The target is an ABC transporter substrate-binding protein from Paenibacillaceae.

Target sequence: MAWGGDPDVIHTLRTMGDIMNRKTEAEAWISEFEKKLQRIRDQIDVRIEPGTTALTFVYYDKEMLIGGEGGTLGKLIYQDYGFRMPDQLKQYADGGTALSLEAFIANPADYYFTQMTDDEMAELTELFKDPLYSTLPAVKNNRIINVSRQKWNYGPYRVDEAVDELIAQMNKLQ

Starting nanobody, numbered sequentially: QVQLVETGGGLVQPGGSLRLSCTASGFRFVMGIVTWYRQAPGKQRELVAVIEGRDGDTNYTDSVRGRFTISRDNTKNMVYLQMNSLKPEDTAVYYCNVYGKDSWGQGTQVTVSS

Predicted starting complex, target first:
């Protein structure tokens, strides 16, 4: 898992490669993926206004599970694109923690980034029709960016596709 | 800020069974990769089993495959290790860990002795 409360996918593959006696395969994939990430970072052309906030999360079993600032996508969002977590939620930057719906509503962000299947997104979309949520800035302004969970899995090819999906969606923001 | 607690260890005869439990505060297991490790006296900590958070895919080191089963209850935020057909070489302190987090519990002692 390359999202939220998990480590960077490169770190995960390196350590699991050692443990599972697959170090050579893991390092070859990591080398190519690192080159891809650097090319992406060099070519980011979307401008995010300084101070713009984002929150990464997954809606699971009626809870908002915070993604945090780590991991492959978290680093792209918070380090490379320059989004910031809302100040009151920075204690959750390590990721993987459940946030109450009350705290979610009280600490809105300008953007929401999610990693959910189409069915999970439908549940979130239905929740967001409630007036408690529909006036939140990211909901009102249609700034909810979902990278499909089917493309975020433990396997290296799926994380590669998920990075491409995020970049494509960010480029549409122009 | 992740805090892990392992329970369920004990003394058991060869061929016996034990079920270990792992719970966490500050982390929902569905969000991560959960591993069981073990450490025998004088040896390095070694991987035993892994479960991927969302899809629940599992894998095992060869020495326990077919005898141990890792499982998860997302609602209770629990991960389990069912250990069957225990052998003296399974004697160790067992730890759960969320992969990539540098947080370790006290572990739970498993002793297999006649």
């Amino acid at each position: 898992m390359a999202w939220g409360g998990d480590p960077d996918v490169i770190h995960t593959l390196r350590t699991m490669g050692d443990i599972m006696n697959r170090k050579t395969e893991a390092e070859a994939w990591i080398s190519e993926f690192e080159k891809k990430l650097q090319r992406i970072r060099d070519q980011i052309d979307v401008r995010i206004e300084p101070g713009t906030t984002a929150l990464t999360f997954v809606y699971y079993d009626k809870e908002m599970l915070i993604g945090g600032e780590g991991g492959t996508l978290g680093k792209l969002i918070y380090q490379d694109y320059g989004f910031r977590m809302p100040d009151q939620l920075k204690q959750y930057a390590d990721g993987g923690t459940a946030l109450s719906l009350e705290a979610f509503i009280a600490n809105p962000a300008d953007y929401y980034f999610t990693q959910m299947t189409d069915d999970e997104m439908a549940e979130l979309t239905e929740l967001f029709k409630d007036p408690l949520y529909s006036t939140l800035p990211a909901v009102k302004n249609n700034r909810i960016i979902n990278v499909s969970r089917q493309k975020w899995n433990y396997g290296p090819y799926r994380v590669d596709e998920a990075v491409d999906e995020l970049i494509a969606q960010m480029n549409k923001l122009q | 800020q992740v805090q892990l607690v392992e329970t369920g260890g004990g003394l058991v005869q060869p061929g016996g069974s034990l079920r270990l439990s792992c719970t966490a505060s500050g982390f929902r297991f569905v969000m991560g990769i959960v591993t069981w490790y073990r450490q025998a006296p004088g040896k390095q900590r070694e991987l035993v089993a892994v479960i991927e958070g969302r899809d629940g895919d599992t894998n095992y080191t060869d020495s326990v495959r077919g005898r141990f089963t890792i499982s998860r209850d997302n609602t209770k935020n629990m991960v389990y290790l069912q250990m069957n057909s225990l052998k003296p070489e399974d004697t160790a302190v067992y730890y759960c860990n969320v992969y990539g987090k540098d947080s370790w519990g006290q572990g739970t002692q498993v002793t297999v002795s006649s």

All structures and binding effects described here are computed, with no measurement behind them.

## Mutant 1: V30I

Val30 in the nanobody's CDR1 rests against target Tyr60. With isoleucine there, predicted affinity is essentially unchanged, and the starting design remains the current lead. Ile30 makes the same contact, while hydrogen bonds from binder Gly26 and Asn74 disappear.

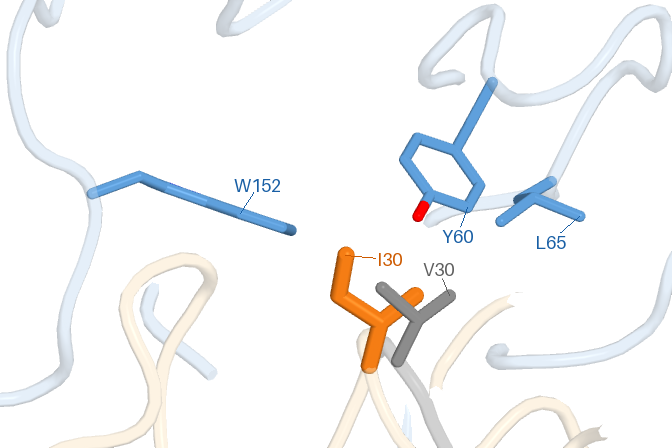
V30I, with the old side chain gray, the new one orange, and target Tyr60, Leu65 and Trp152 blue. Only one of the repeated predictions is pictured each time, with dashes for its possible hydrogen bonds; the text follows the consensus of the predictions, so the two can differ.

## Mutant 2: K101V

Lys101 in CDR3 lies against target Asp94, forming a salt bridge and a hydrogen bond to its backbone. The valine mutant is predicted to bind more weakly. Val101 finds no lasting partner and the nanobody shifts, probably because a short hydrocarbon side chain cannot replace either polar interaction.

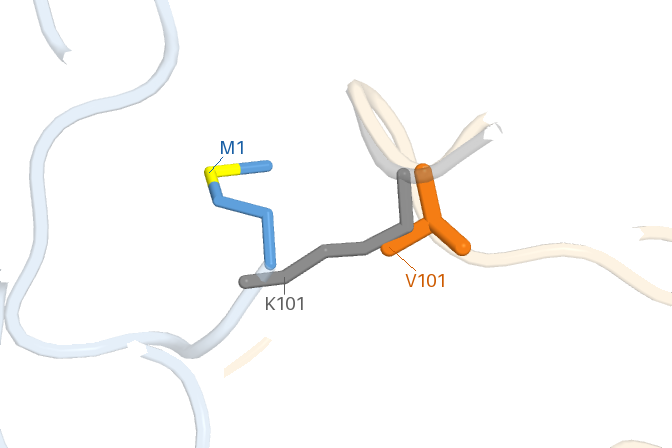
K101V and target Met1, with the old binder overlaid on the new pose.

## Mutant 3: I33L and R54F

Binder Ile33 touches target Thr12. Arg54 in CDR2 hydrogen-bonds to the backbone of target Gln115 but sits against the similarly charged Arg149. Together, the mutations are predicted to improve binding, and this becomes the current lead.

Leu33 contacts target Thr15, and Phe54 settles against Val58, Tyr60 and Arg149, although binder Met31 leaves Val58. Better packing or relief of charge repulsion could contribute, but neither mutation can be credited alone.

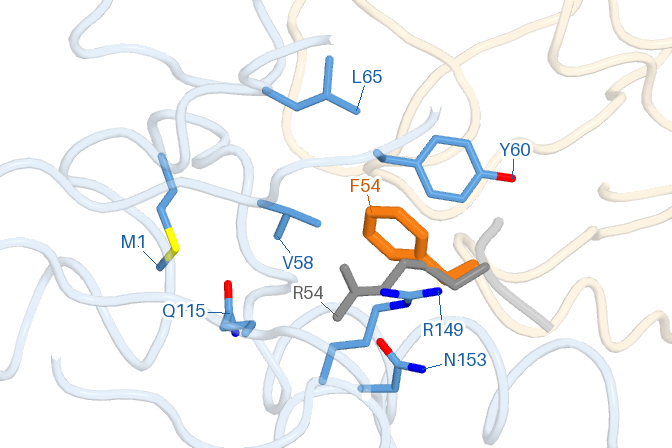
R54F among target Val58, Tyr60, Gln115 and Arg149.

## Mutant 4: Y99D

In the current lead, Tyr99 of CDR3 leans on target Pro7 and His11. Predicted affinity rises with aspartate, so Y99D is carried forward too.

Asp99 hydrogen-bonds to His11, Thr12 and Thr15 on a target helix. Binder Phe27 also gains contact with target Gly95, and binder Leu33 with target Met16. A small polar residue seems to suit this polar helix face better than a bulky ring, through its hydrogen bonds, the room it frees, or both.

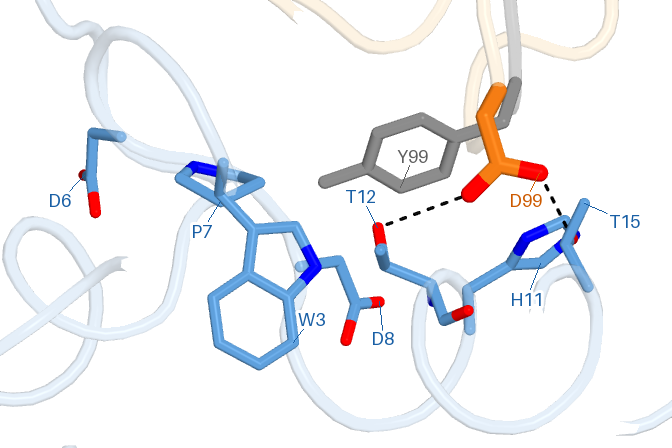
Y99D beside target Pro7, His11, Thr12 and Thr15.

## Mutant 5: N59D and G100A

Binder Asn59 contacts target Ile19, while binder Gly100 only grazes target His11. The pair is disfavored by the calculation. Ala100 now rests on His11, but Asp59 hardly reaches Ile19 or Met20. A charge beside these hydrophobic target residues may be costly, though the alanine could also be responsible.

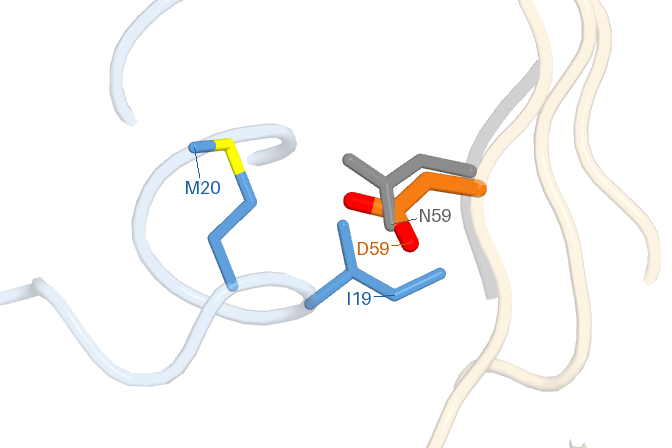
N59D near target Ile19 and Met20.

## Mutant 6: M31L

Met31 in CDR1 fits against target Gly5, Leu65 and Gly96. Leucine makes a poorer predicted binder. It keeps Leu65 and Gly96 but loses Gly5, suggesting that methionine's longer, flexible chain fills this space better than a branched one.

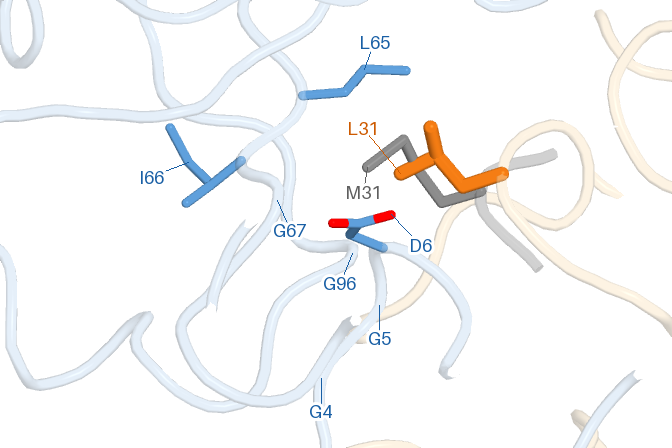
M31L with target Gly5, Leu65 and Gly96.

## Mutant 7: G53N and D99G

Binder Gly53 brushes target Gly4, and binder Asp99 hydrogen-bonds to target His11, Thr12 and Thr15. Predicted binding stays about level, and the current lead is kept.

Gly99 gives up those bonds, but Asn53 touches target Pro7 and hydrogen-bonds to Asn153, while the backbone of binder Gly100 picks up His11. The new contacts may offset the loss, or much of the benefit of Y99D may lie in removing the tyrosine.

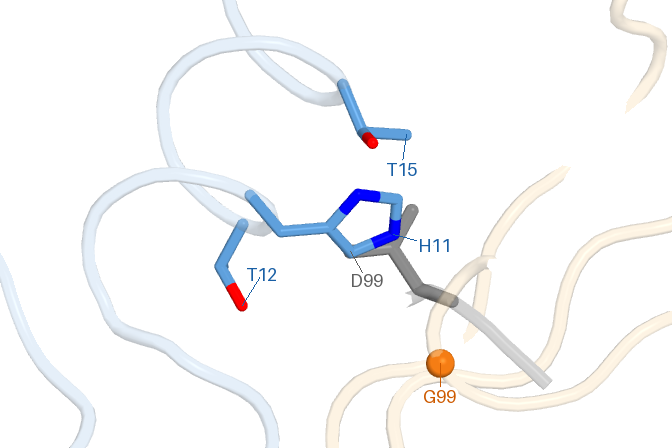
D99G facing target His11, Thr12 and Thr15.

## Mutant 8: F54W

Binder Phe54 sits among target Gly4, Val58, Tyr60 and Arg149. Tryptophan is neither favored nor disfavored by the calculation, so Phe54 stays. The larger ring reaches the same residues, so the site apparently has room for extra bulk without rewarding it.

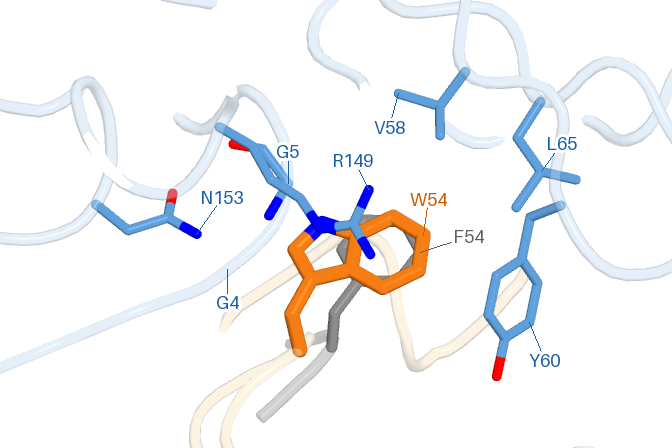
F54W among target Gly4, Val58, Tyr60 and Arg149.

## Mutant 9: R28P and V50Y

Arg28 in CDR1 forms a salt bridge with target Glu63, lies along Leu65 and Ala98, and shares a backbone-to-backbone hydrogen bond with Gly96. Binder Val50 touches target Met16 and Ile19. Predicted affinity falls steeply. The nanobody can no longer be placed reliably, so there are no new contacts to interpret, and either mutation could be at fault.

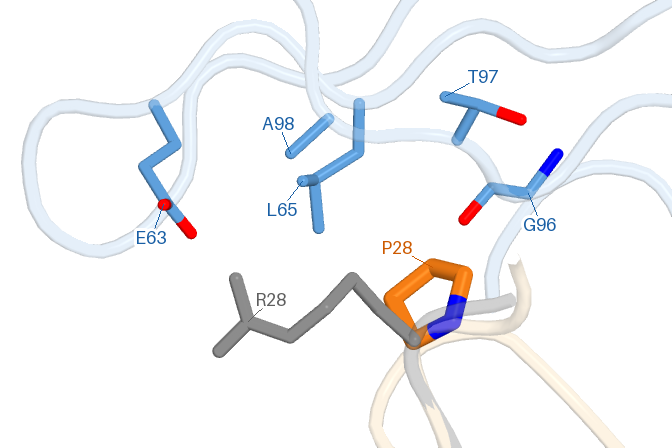
R28P overlaid on the earlier pose, with target Glu63, Leu65, Gly96 and Ala98.

## Mutant 10: R28P

Here proline replaces binder Arg28, the partner of target Glu63 and Gly96, while Val50 stays. This mutant is also predicted to bind far more weakly, again with no dependable placement. R28P is therefore damaging enough by itself. Proline lacks both the positive charge and a backbone NH, and it constrains the loop, any of which could explain the result.

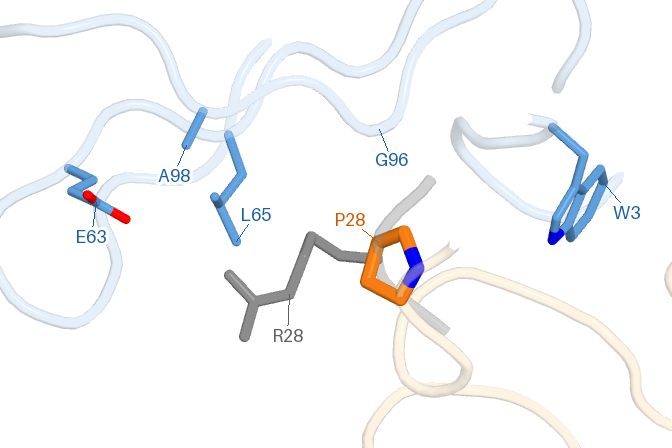
R28P with target Glu63, Leu65 and Gly96.

## Mutant 11: E52Q and F54R

Binder Glu52 touches target Ala2 and hydrogen-bonds to its backbone, while binder Phe54 occupies the patch around target Tyr60. Predicted affinity holds roughly steady, and neither mutation is kept.

Gln52 contacts target Met1 instead. Arg54 retains target Tyr60 and Arg149, bonds to the Gln115 backbone and forms a salt bridge with Glu120, which may balance the repulsion from Arg149.

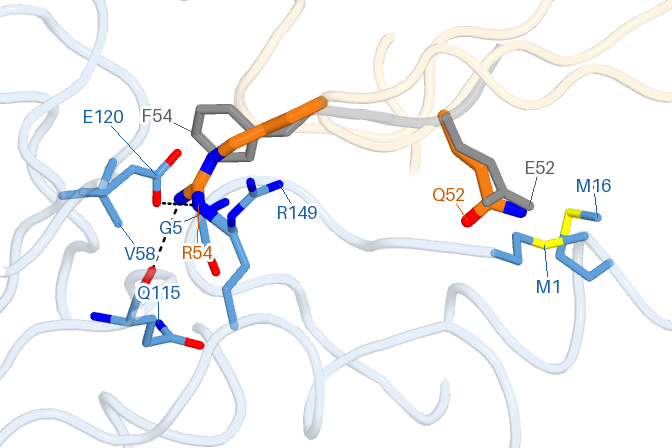
F54R and E52Q with target Met1, Gln115, Glu120 and Arg149.

## Mutant 12: T35N

Binder Thr35 makes only glancing contact with target Thr15. Asparagine has little effect on predicted binding and is not adopted. It remains just as peripheral, and the loss of a contact between framework Leu47 and target Asp18 appears tolerable.

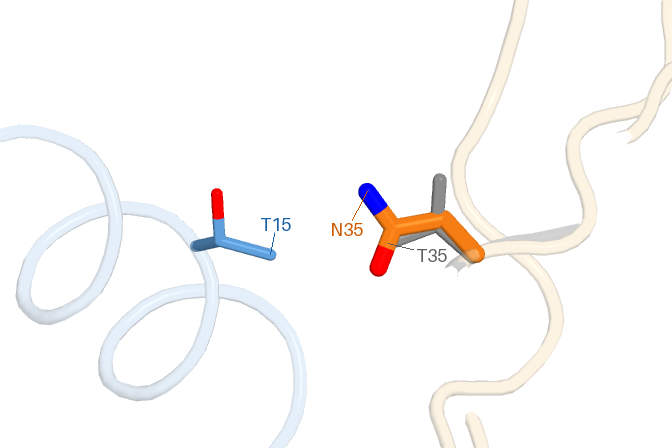
T35N near target Thr15.

## Mutant 13: F54Y and K101H

Binder Phe54 contacts target Gly4, Val58, Tyr60 and Arg149, and binder Lys101 bonds to the backbone of target Asp94. The combination is predicted to impair binding. Tyr54 keeps only Arg149, and His101 scarcely reaches Asp94. The added hydroxyl may fit poorly and histidine may be too short, but their effects cannot be separated.

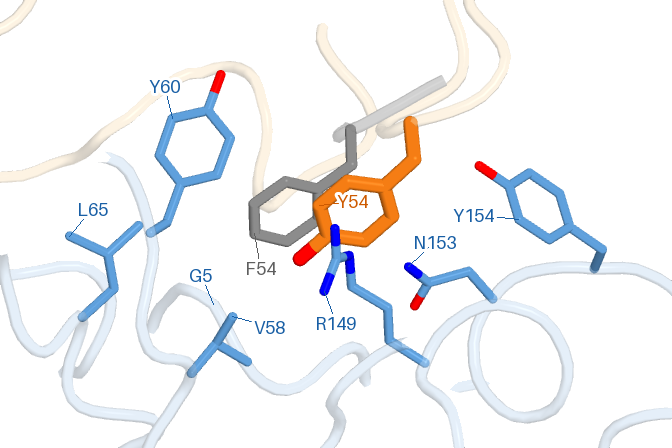
F54Y with target Val58, Tyr60 and Arg149.

## Mutant 14: F54R

This single reversion removes the binder's ring from the patch around target Val58 and Tyr60. It is predicted to bind about as tightly as the current lead, which stays in place.

Arg54 touches target Gly4, Tyr60 and Arg149 and pairs with Glu120, while binder Met31 takes over contact with Val58. An aromatic residue thus seems optional. This hints that I33L matters in mutant 3, although the background now includes Asp99.

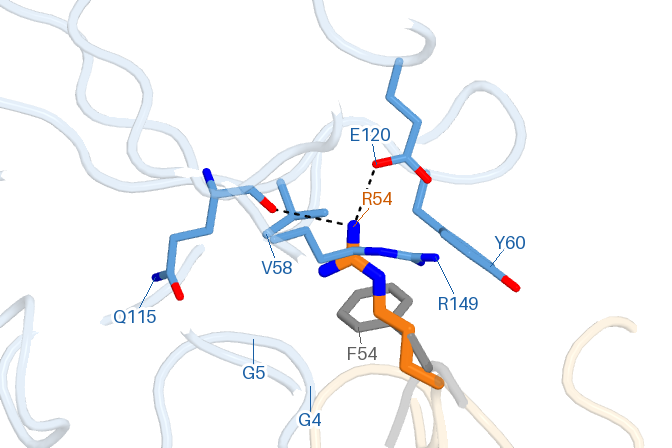
F54R with target Gly4, Tyr60, Glu120 and Arg149.

## Mutant 15: T35R

Binder Thr35, just within reach of target Thr15, now becomes arginine. Predicted affinity falls. Arg35 has no stable target partner, binder Leu33 loses target Met16, and binder Asp99 loses its hydrogen bond to Thr12 and its packing against Thr15. The long, charged side chain probably disturbs its neighbors.

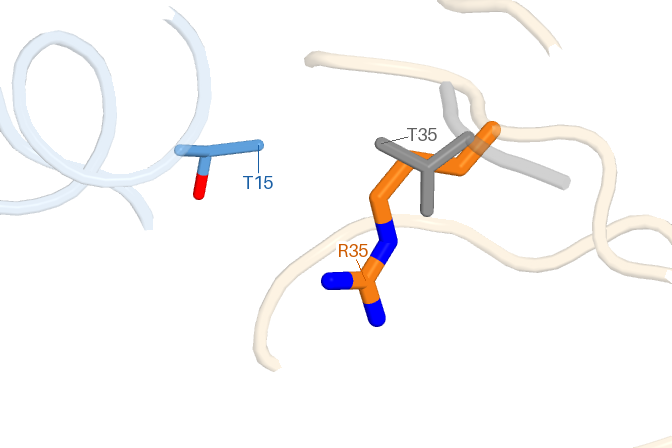
T35R near target Thr15.

## Mutant 16: F27L and N59L

Binder Phe27 covers target Gly95 and Gly96, and binder Asn59 touches target Ile19. The double mutant is a poorer predicted binder. Leu59 spreads across target Met16, Ile19 and Met20, but Leu27 retains only Gly96. Flat rings lie well on exposed glycine backbone, so losing this one may outweigh the added contacts, though neither mutation is tested alone.

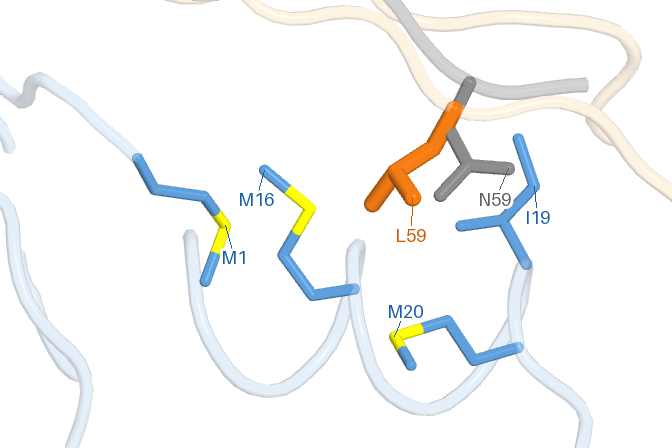
N59L with target Met16, Ile19 and Met20.

## Mutant 17: R28G and L33F

Binder Arg28 engages target Glu63, Leu65, Gly96 and Ala98, while binder Leu33 rests on target Thr15 and Met16. The pair is strongly disfavored by the calculation, and no trustworthy binding arrangement emerges. Losing the arginine is a plausible cause given R28P, but phenylalanine could also crowd the target helix.

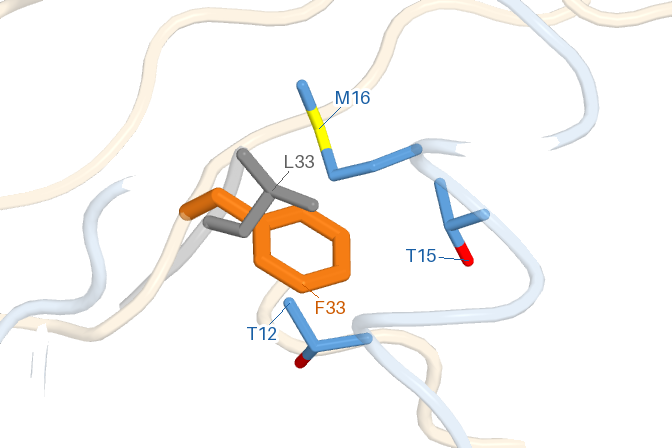
L33F overlaid on the earlier pose, with target Thr12, Thr15 and Met16.

## Mutant 18: F54G and D55P

Binder Phe54 fills the space by target Tyr60 and Arg149, whereas binder Asp55 only skims target Ala2. The mutant is predicted to bind much more weakly.

Gly54 makes little contact, Pro55 meets target Gln150 and Asn153, and the nanobody repositions. Despite some new contacts, CDR1 loses its backbone hydrogen bonds to target Gly96 and Thr97. Emptying position 54, reshaping CDR2 with proline, or both may pull the interface out of register.

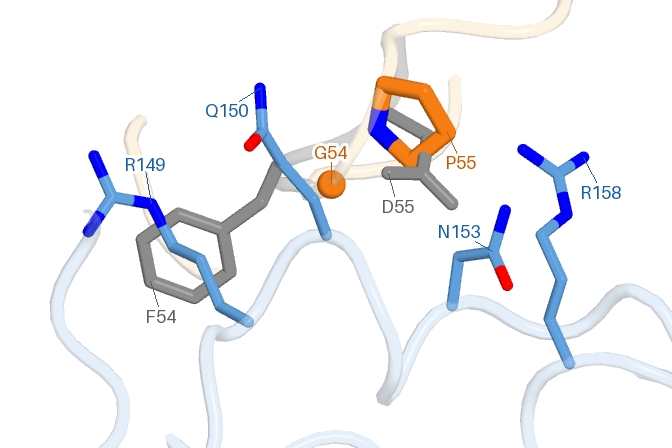
F54G and D55P with target Arg149, Gln150 and Asn153, the old binder overlaid on the new pose.

## The final design

The best design is mutant 4, which carries I33L, R54F and Y99D. It is predicted to bind far more tightly than the starting nanobody, with moderate confidence in the modelled interface.

Final sequence: QVQLVETGGGLVQPGGSLRLSCTASGFRFVMGLVTWYRQAPGKQRELVAVIEGFDGDTNYTDSVRGRFTISRDNTKNMVYLQMNSLKPEDTAVYYCNVDGKDSWGQGTQVTVSS

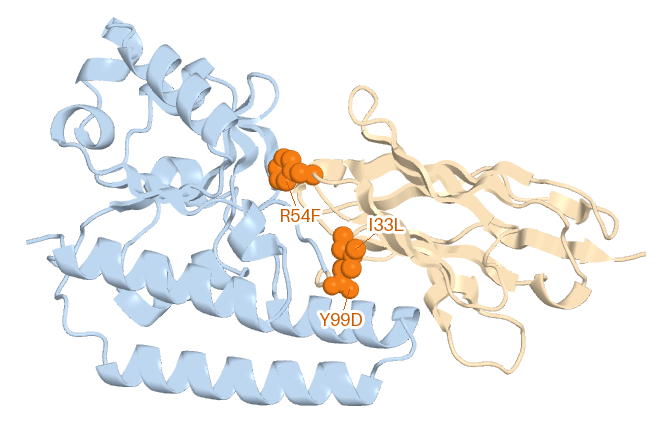
The final complex, with the target pale blue, the binder pale orange and the mutated side chains as orange spheres.

The predictions favor preserving the CDR1 contacts around target Gly96. That means Arg28 paired with target Glu63, the flexible Met31, the backbone hydrogen bonds from Gly26 and Arg28, and probably the ring of Phe27. In CDR3, they favor the long, positive Lys101 reaching target Asp94.

Along the target helix, they favor a small residue such as aspartate at binder position 99, facing His11, Thr12 and Thr15. Binder Leu33, Leu47 and Val50 provide aliphatic cover for the more hydrophobic stretch around target Met16 and Ile19. Binder position 54 appears to need a large side chain that reaches target Tyr60, with phenylalanine, tryptophan and arginine about equal.

The single mutations to avoid, by these predictions, are R28P above all, then M31L, T35R and K101V. Glycine at binder position 28 or 54, proline at 55 and aspartate at 59 are also suspect, although each appears only in a double mutant.